# Designing a minibinder against a STAS/SEC14 domain

How does a small helical protein cover an oily surface and also accommodate the polar groups around it? That was the problem posed by this STAS/SEC14 domain-containing protein from Candidatus Buchananbacteria, where hydrophobic helical side chains lay near loops and basic residues. No effect on binding here was measured: structures and outcomes alike were computed, and are best taken as plausible estimates.

The target: MLTDFELLKTFSVSKQGEKIIKLVMFQGVTDVATNIRQAELIDQAINNVLINDNKFNGLVDLSALGPAAHYPSPKARQIYSDLVNQERLEKIAVIAPQLILRSIMHFIATKTMTNKPIKFFKDYNTALNWLMDKNETFLQIG

The starting binder, 94 residues long: NKLMKMLEKVVKLFEKLMEKSDGKNDEELEKIMQKMLELYAKIQKLEKSGDDSDEGKKEEKEIEKELKKAKKKLVKLVKENGFEDDEEFKELAN

The predicted pose of the binder on its target:
């Protein structure tokens, strides 16, 4: 079972400009308790970046996830569903170059029962362009 | 490479079924998704190792058997949902 410090190395959460929260996944975990804890730490990291009531878009990058991909446990899926259904999160772009990863995320997205736009992309730039609201009017400078 | 192509066909069948079905198959689809993920990891490990031994060849045959089993379960769901006459499902099931 991985410690919190080890789990914090399995993902990263950051802001990209004013409106985008970027989640990068490096490793999934198979143990149920650890899988739930990873989801809790991701939730905490996202909420730490969301320190005000401003709305944000999500960018979920699965391109580095490799063979350590794992379908989240029911409790972890509930944590992710609650994150997706937050009022502050407006829409979500998912980068998943591999067909199976896109299918997994598509299936998970159907189970969140959300009306928020969730869209899947093979590459970073097309995902980012879709997330930007009227790109040329409100350029985001990091 | 052969096993990854087989997995991709199974995943395409899964995705088409997921798009056309309502929520009543979700428990069974979830189990199949977990199996496909498990097989994905095994295929990646086997391809990375390049294991040509009798043990490696046995593992390859087991993965192939499990892929065929997952496909059969998906075809059964297609039938149970009344989608067997859809031309895309017919092609994906072959």
């Amino acid at each position: 079972m991985l410690t919190d410090f080890e789990l914090l190395k399995t993902f990263s959460v950051s802001k990209q400009g004013e409106k985008i929260i970027k989640l990068v996944m490096f490793q999934g975990v198979t143990d149920v308790a650890t899988n739930i804890r990873q989801a809790e730490l991701i939730d905490q990291a996202i909420n730490n970046v969301l320190i005000n009531d401003n709305k944000f878009n999500g960018l979920v990058d699965l391109s580095a996830l490799g063979p350590a991909a794992h379908y989240p446990s029911p409790k972890a899926r509930q944590i992710y569903s609650d994150l997706v259904n937050q009022e502050r999160l407006e829409k979500i772009a998912v980068i998943a170059p591999q067909l199976i990863l896109r299918s997994i995320m598509h299936f998970i997205a159907t189970k969140t029962m959300t009306n928020k736009p969730i869209k899947f992309f093979k590459d970073y730039n097309t995902a980012l362009n879709w997330l930007m609201d009227k790109n040329e009017t409100f350029l985001q400078i990091g | 490479n052969k096993l990854m192509k087989m997995l991709e066909k199974v995943v395409k069948l899964f995705e088409k079924l997921m798009e056309k079905s309502d929520g009543k198959n979700d428990e069974e689809l979830e189990k199949i998704m977990q199996k496909m993920l498990e097989l994905y990891a095994k295929i990646q490990k086997l391809e990375k190792s390049g294991d040509d031994s009798d043990e490696g060849k046995k593992e390859e045959k087991e993965i192939e058997k499990e892929l065929k089993k997952a496909k059969k379960k998906l075809v059964k769901l297609v039938k149970e949902n009344g989608f067997e006459d859809d031309e895309e499902f017919k092609e994906l099931a072959n």

The binder's first helix lay along target Leu99, Ile100, Ser103, His106 and Phe107. Its second reached from Phe107 across Ile104 to the target loop bearing Pro67 and Tyr71. Each mutant was built from, and compared with, the current lead, initially this starting design. Mutations were always in the binder, and the contact partners named for them belong to the target.

## E15L and E30D

Binder Glu15 hydrogen-bonded to target Ser103, while Glu30 packed against Tyr71 and Phe107 and formed a salt bridge with Arg77. Changing both was predicted to be deleterious. No reliable binding arrangement emerged. Leucine cannot form a side-chain hydrogen bond and aspartate has a shorter reach, but neither could be singled out.

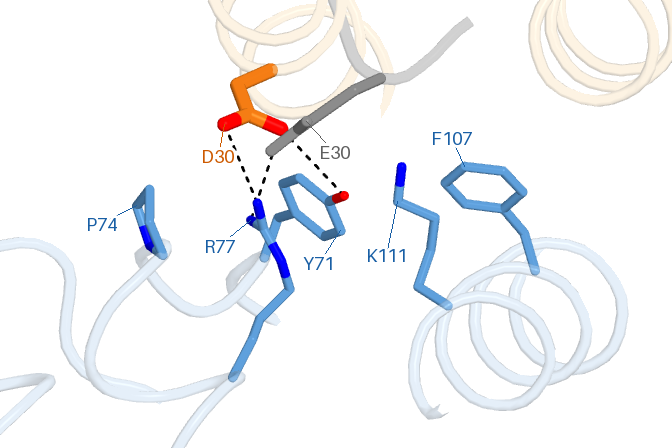
E30D near target Tyr71, Arg77 and Phe107, with the old side chain gray, the new one orange and target residues blue. Each close-up shows one of several predicted models, with close polar atoms joined by dashes; the text goes by what most predictions agree on, which may be fewer bonds.

## V11T

Val11, in the first helix, rested on target Leu99 and Ile100. The prediction for threonine was neutral, and the mutation was set aside. Both contacts survived, probably because threonine has nearly the same branched shape.

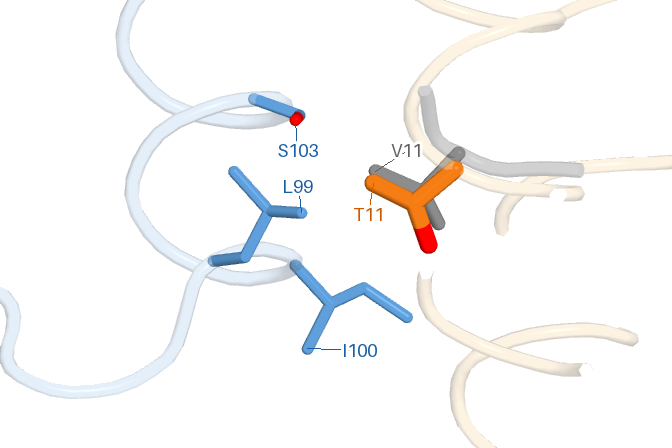
V11T beside target Leu99, Ile100 and Ser103.

## E15V and A41R

This mutant replaced Glu15, the partner of target Ser103, and Ala41, which grazed Pro67. The pair was predicted to be deleterious, and the binder could not be placed with confidence. A lost hydrogen bond or a bulky arginine near the loop might have been responsible.

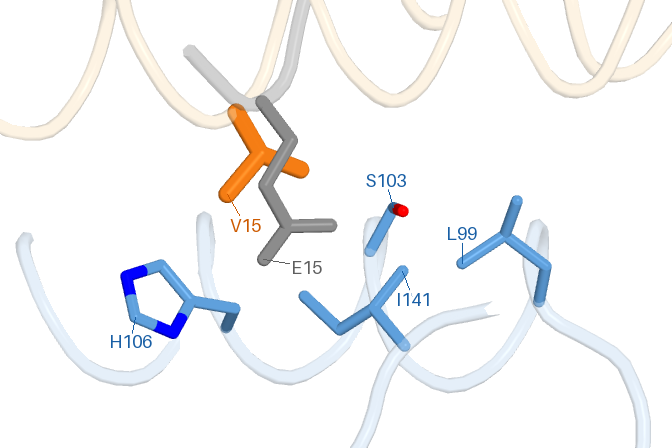
E15V with target Leu99, Ser103 and His106.

## V11T and E15Y

Here Val11, on target Leu99 and Ile100, changed along with Glu15, on Ser103. The result was predicted to be neutral, leaving the lead unchanged. Thr11 kept its contacts, Tyr15 packed against Ser103 and His106 and hydrogen-bonded to the latter, and binder Met36 reached Ile100. A different polar partnership apparently served about as well.

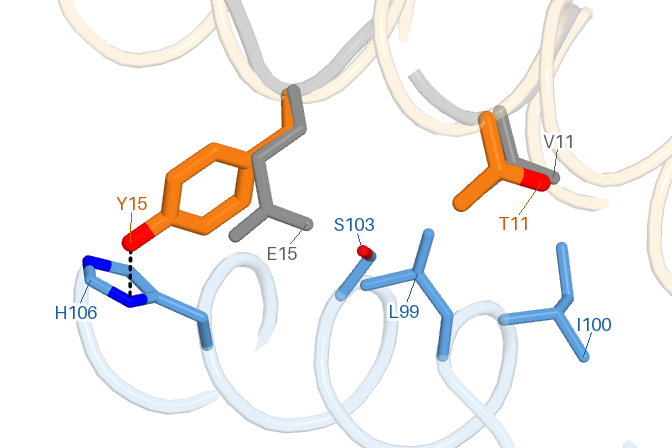
E15Y and V11T against target Leu99, Ile100, Ser103 and His106.

## V11A and M36I

Val11 covered target Leu99 and Ile100, whereas Met36, in the second helix, only brushed Ile100. Together, these mutations were predicted to be deleterious. The modelled complex was too uncertain to read. Alanine may have left the patch underfilled, or branched isoleucine may have suited the helix poorly.

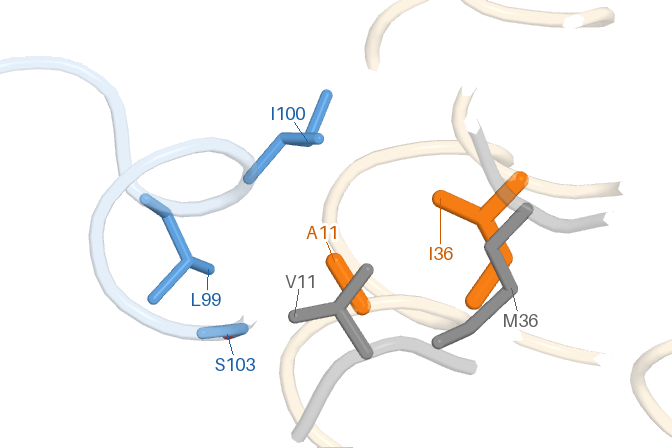
V11A and M36I near target Leu99, Ile100 and Ser103.

## K12R

Binder Lys12 lay against target Leu99. Arginine was predicted to be neutral and was not kept. It touched the same leucine, as one might expect from another long, positively charged side chain.

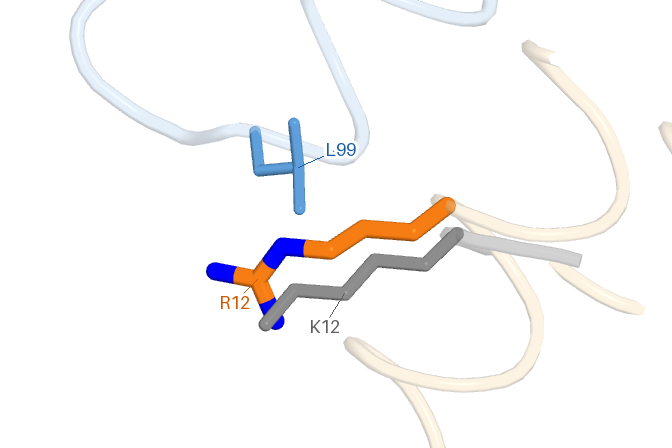
K12R next to target Leu99.

## V11T and Q44E

The mutation of Val11, on target Leu99 and Ile100, was now paired with one at Gln44, on Pro67. This mutant was predicted to be beneficial and became the current lead. Both positions retained their partners, while binder Met33 gained Phe107 and Tyr40 gained Gly66 and Pro67. Since V11T alone had been neutral, Q44E may have helped seat the second helix, though it was never tested alone.

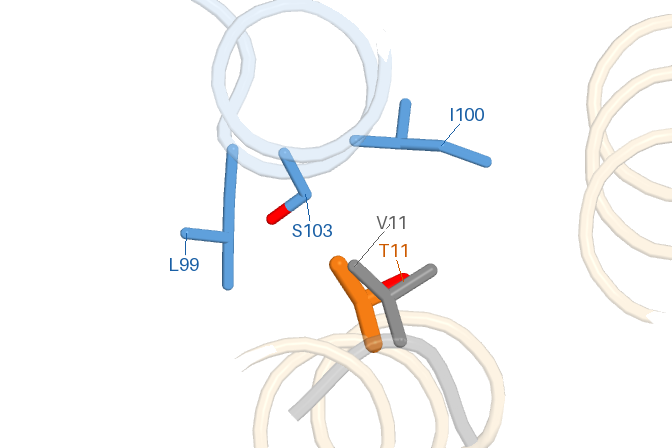
V11T with target Leu99, Ile100 and Ser103.

## T11Y and E44L

The same positions changed again: Thr11, against target Leu99 and Ile100, and Glu44, against Pro67. The predicted effect was strongly deleterious, with no dependable placement of the binder. Tyrosine may have been too large, or leucine a poor substitute for the acid.

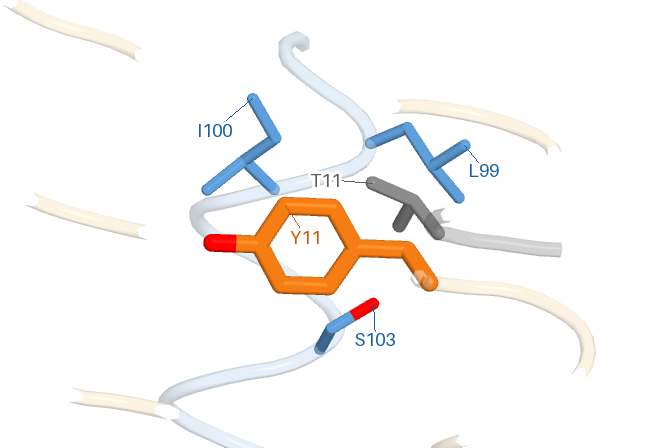
T11Y beside target Leu99, Ile100 and Ser103.

## E30D

In the current lead, Glu30 hydrogen-bonded to target Tyr71, packed on it and Phe107, and paired with Arg77. Shortening it was predicted to be deleterious. Yet Asp30 kept all those interactions and added a salt bridge to Lys111, while binder Met33 traded Phe107 for Ser103. That shift might have mattered, but the contacts offered no clear explanation.

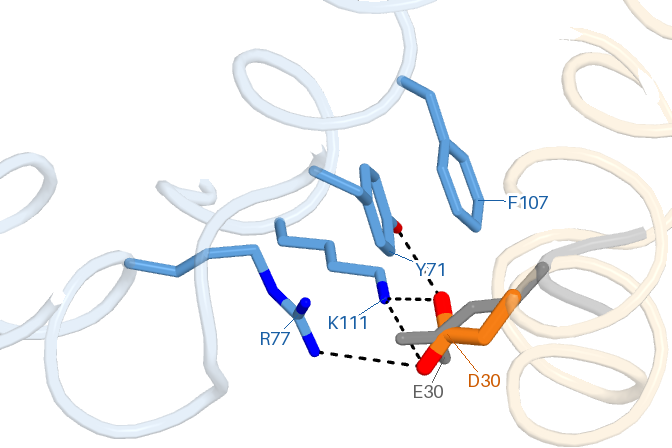
E30D among target Tyr71, Arg77, Phe107 and Lys111.

## M4Q and E8D

Early in the first helix, Met4 had no lasting target contact and Glu8 just grazed Leu99. These mutations were predicted to be beneficial, and both were carried forward. Gln4 brushed Gln98, Asp8 packed against Leu99, and binder Tyr40 gained Leu101, although Glu19 lost His106. The binder may have settled slightly differently, but the credit could not be divided.

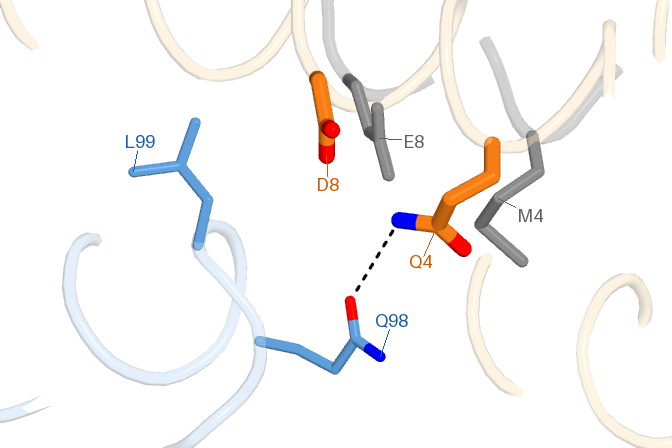
E8D and M4Q near target Gln98 and Leu99.

## E30Q

Glu30 still hydrogen-bonded to target Tyr71 and formed a salt bridge with Arg77. For the amide, the prediction was deleterious. Gln30 merely packed on Tyr71, binder Asp26 lost Phe107, and Leu37 lost Tyr71. In this lead, keeping the bulk without the charge seemed a poor exchange.

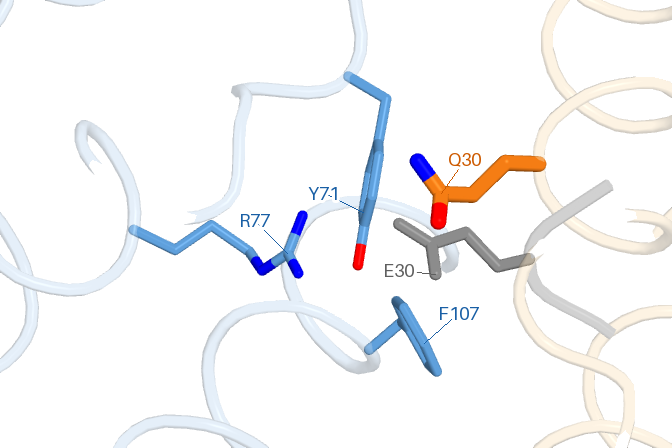
E30Q with target Tyr71, Arg77 and Phe107.

## D26E

Asp26, in the second helix, touched target Phe107 and formed a salt bridge with Lys111. Lengthening it was predicted to be deleterious. Glu26 kept the bridge but lost Phe107, and binder Met33 lost Tyr71 and Phe107. Glu19 regained His106 and Leu37 reached Ala69, but the longer acid may have nudged the helix off the aromatic rings.

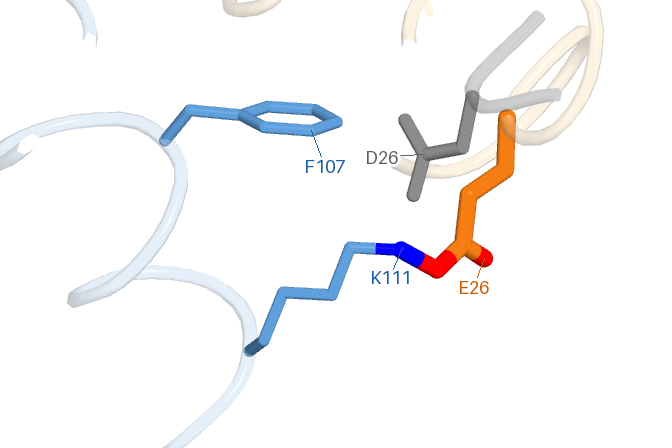
D26E beside target Phe107 and Lys111.

## Q4N and L37F

Binder Gln4 skimmed target Gln98, and Leu37 sat against His70, Tyr71 and Ile104. This combination was predicted to be strongly deleterious. Asn4 had no consistent partner, while Phe37 kept His70 and Ile104, added Ala69 and Leu101, and lost Tyr71. Crowding by the ring was plausible, although Q4N could have contributed.

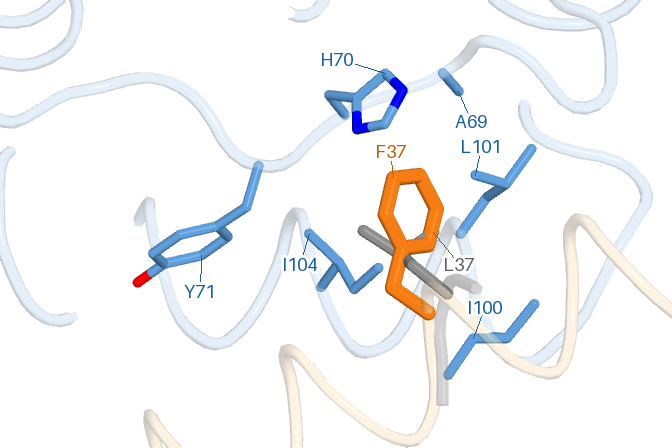
L37F among target Ala69, His70, Tyr71, Ile100, Leu101 and Ile104.

## M33A

Met33, midway along the second helix's contact face, packed against target Tyr71, Ile104 and Phe107. Trimming it to alanine was predicted to be strongly beneficial, making this mutant the current lead. Ala33 still touched Tyr71 and Ile104, and binder Leu37 gained Ile100, though Met36 lost Ile100 and Glu30 lost its hydrogen bond to Tyr71. A small, helix-favoring residue presumably let the surfaces fit more closely.

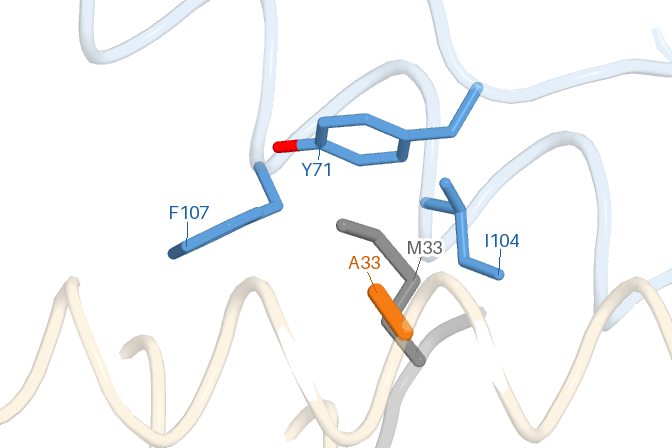
M33A against target Tyr71, Ile104 and Phe107.

## E30D and K31V

Glu30 now packed on target Tyr71 and Phe107 and paired with both Arg77 and Lys111, while Lys31 had no steady partner. The double mutant was predicted to be neutral and was not adopted. Asp30 kept these contacts and hydrogen-bonded to Tyr71, and Val31 stayed off the interface. Binder Leu7 and Leu37 lost Ile100, while Met36 gained it and Leu37 gained Ala69. Either the changed lead or K31V could have explained why aspartate was now tolerated.

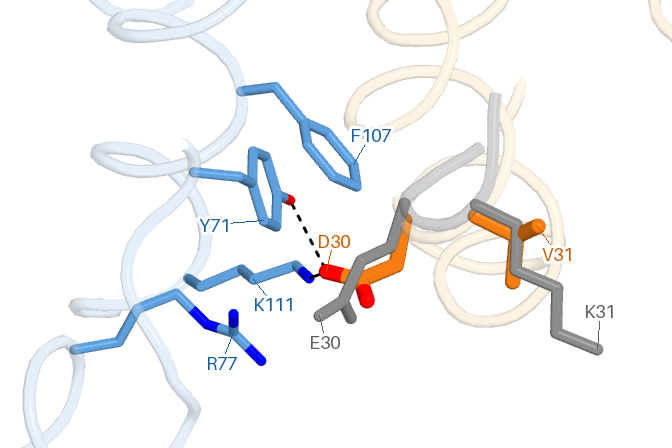
E30D and K31V, shown with target Tyr71, Arg77, Phe107 and Lys111.

## M18N and E30S

Met18 lay on target His106 and Phe107, and Glu30 joined its aromatic contacts with salt bridges to Arg77 and Lys111. Replacing both was predicted to be neutral, so the lead stood. Asn18 kept only Phe107, Ser30 kept Tyr71 and Phe107 without either bridge, and binder Asp26 lost Phe107. The contacts did not explain this tolerance, but the bridges appeared dispensable in this setting.

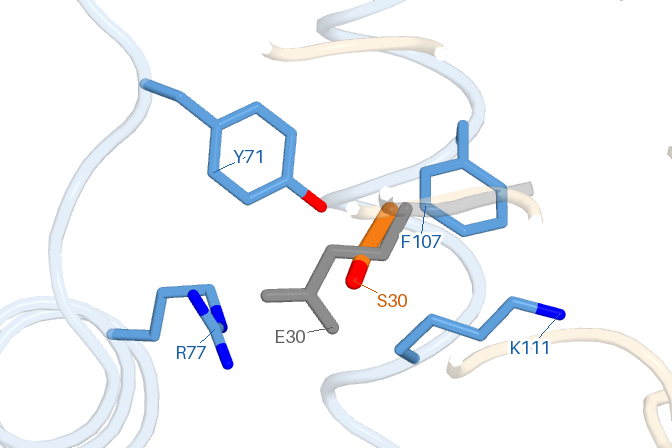
E30S near target Tyr71, Arg77, Phe107 and Lys111.

## The resulting design

The best design carried M4Q, E8D, V11T, M33A and Q44E. It was predicted to bind far better than the start, with a confidently modelled interface.

Its sequence: NKLQKMLDKVTKLFEKLMEKSDGKNDEELEKIAQKMLELYAKIEKLEKSGDDSDEGKKEEKEIEKELKKAKKKLVKLVKENGFEDDEEFKELAN

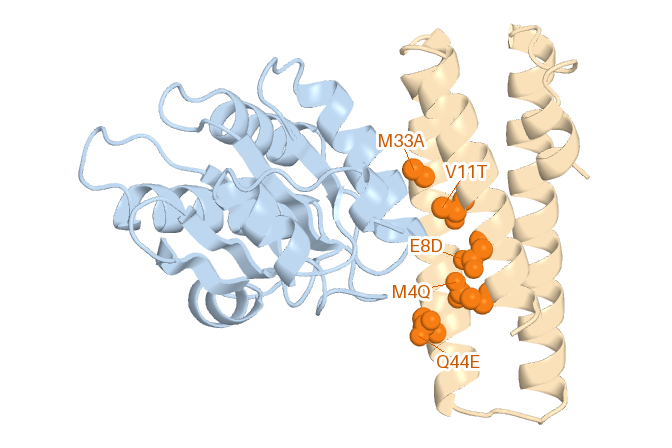
The final complex, with the target pale blue, the binder pale orange and side chains differing from the start as orange spheres.

## What this target wants

The predictions favored two helices fitted closely over the hydrophobic patch. In the first, binder Leu7, Thr11 and Lys12 covered target Leu99 and Ile100, while Phe14 and Met18 met Phe107. Position 11 accepted valine or threonine, and position 15, over Ser103, accepted glutamate or tyrosine, both capable of hydrogen bonding.

In the second helix, the clearest predicted preference was for a small residue at 33, against target Tyr71 and Ile104. Binder Leu29 and Leu37 supplied aliphatic packing on either side, and Tyr40 and Glu44 met the Pro67 loop. Near target Lys111 and Arg77, the predictions favored a short acid at 26 and glutamate at 30, although the latter became replaceable in double mutants of the final lead.

The single mutations to avoid were D26E, E30Q and, at least beside Met33, E30D. Alanine or tyrosine at 11, aliphatic residues at 15, phenylalanine at 37 and leucine at 44 also deserved caution, though each fared poorly only in a pair. Overall, the predictions rewarded fit more than added bulk or extra salt bridges.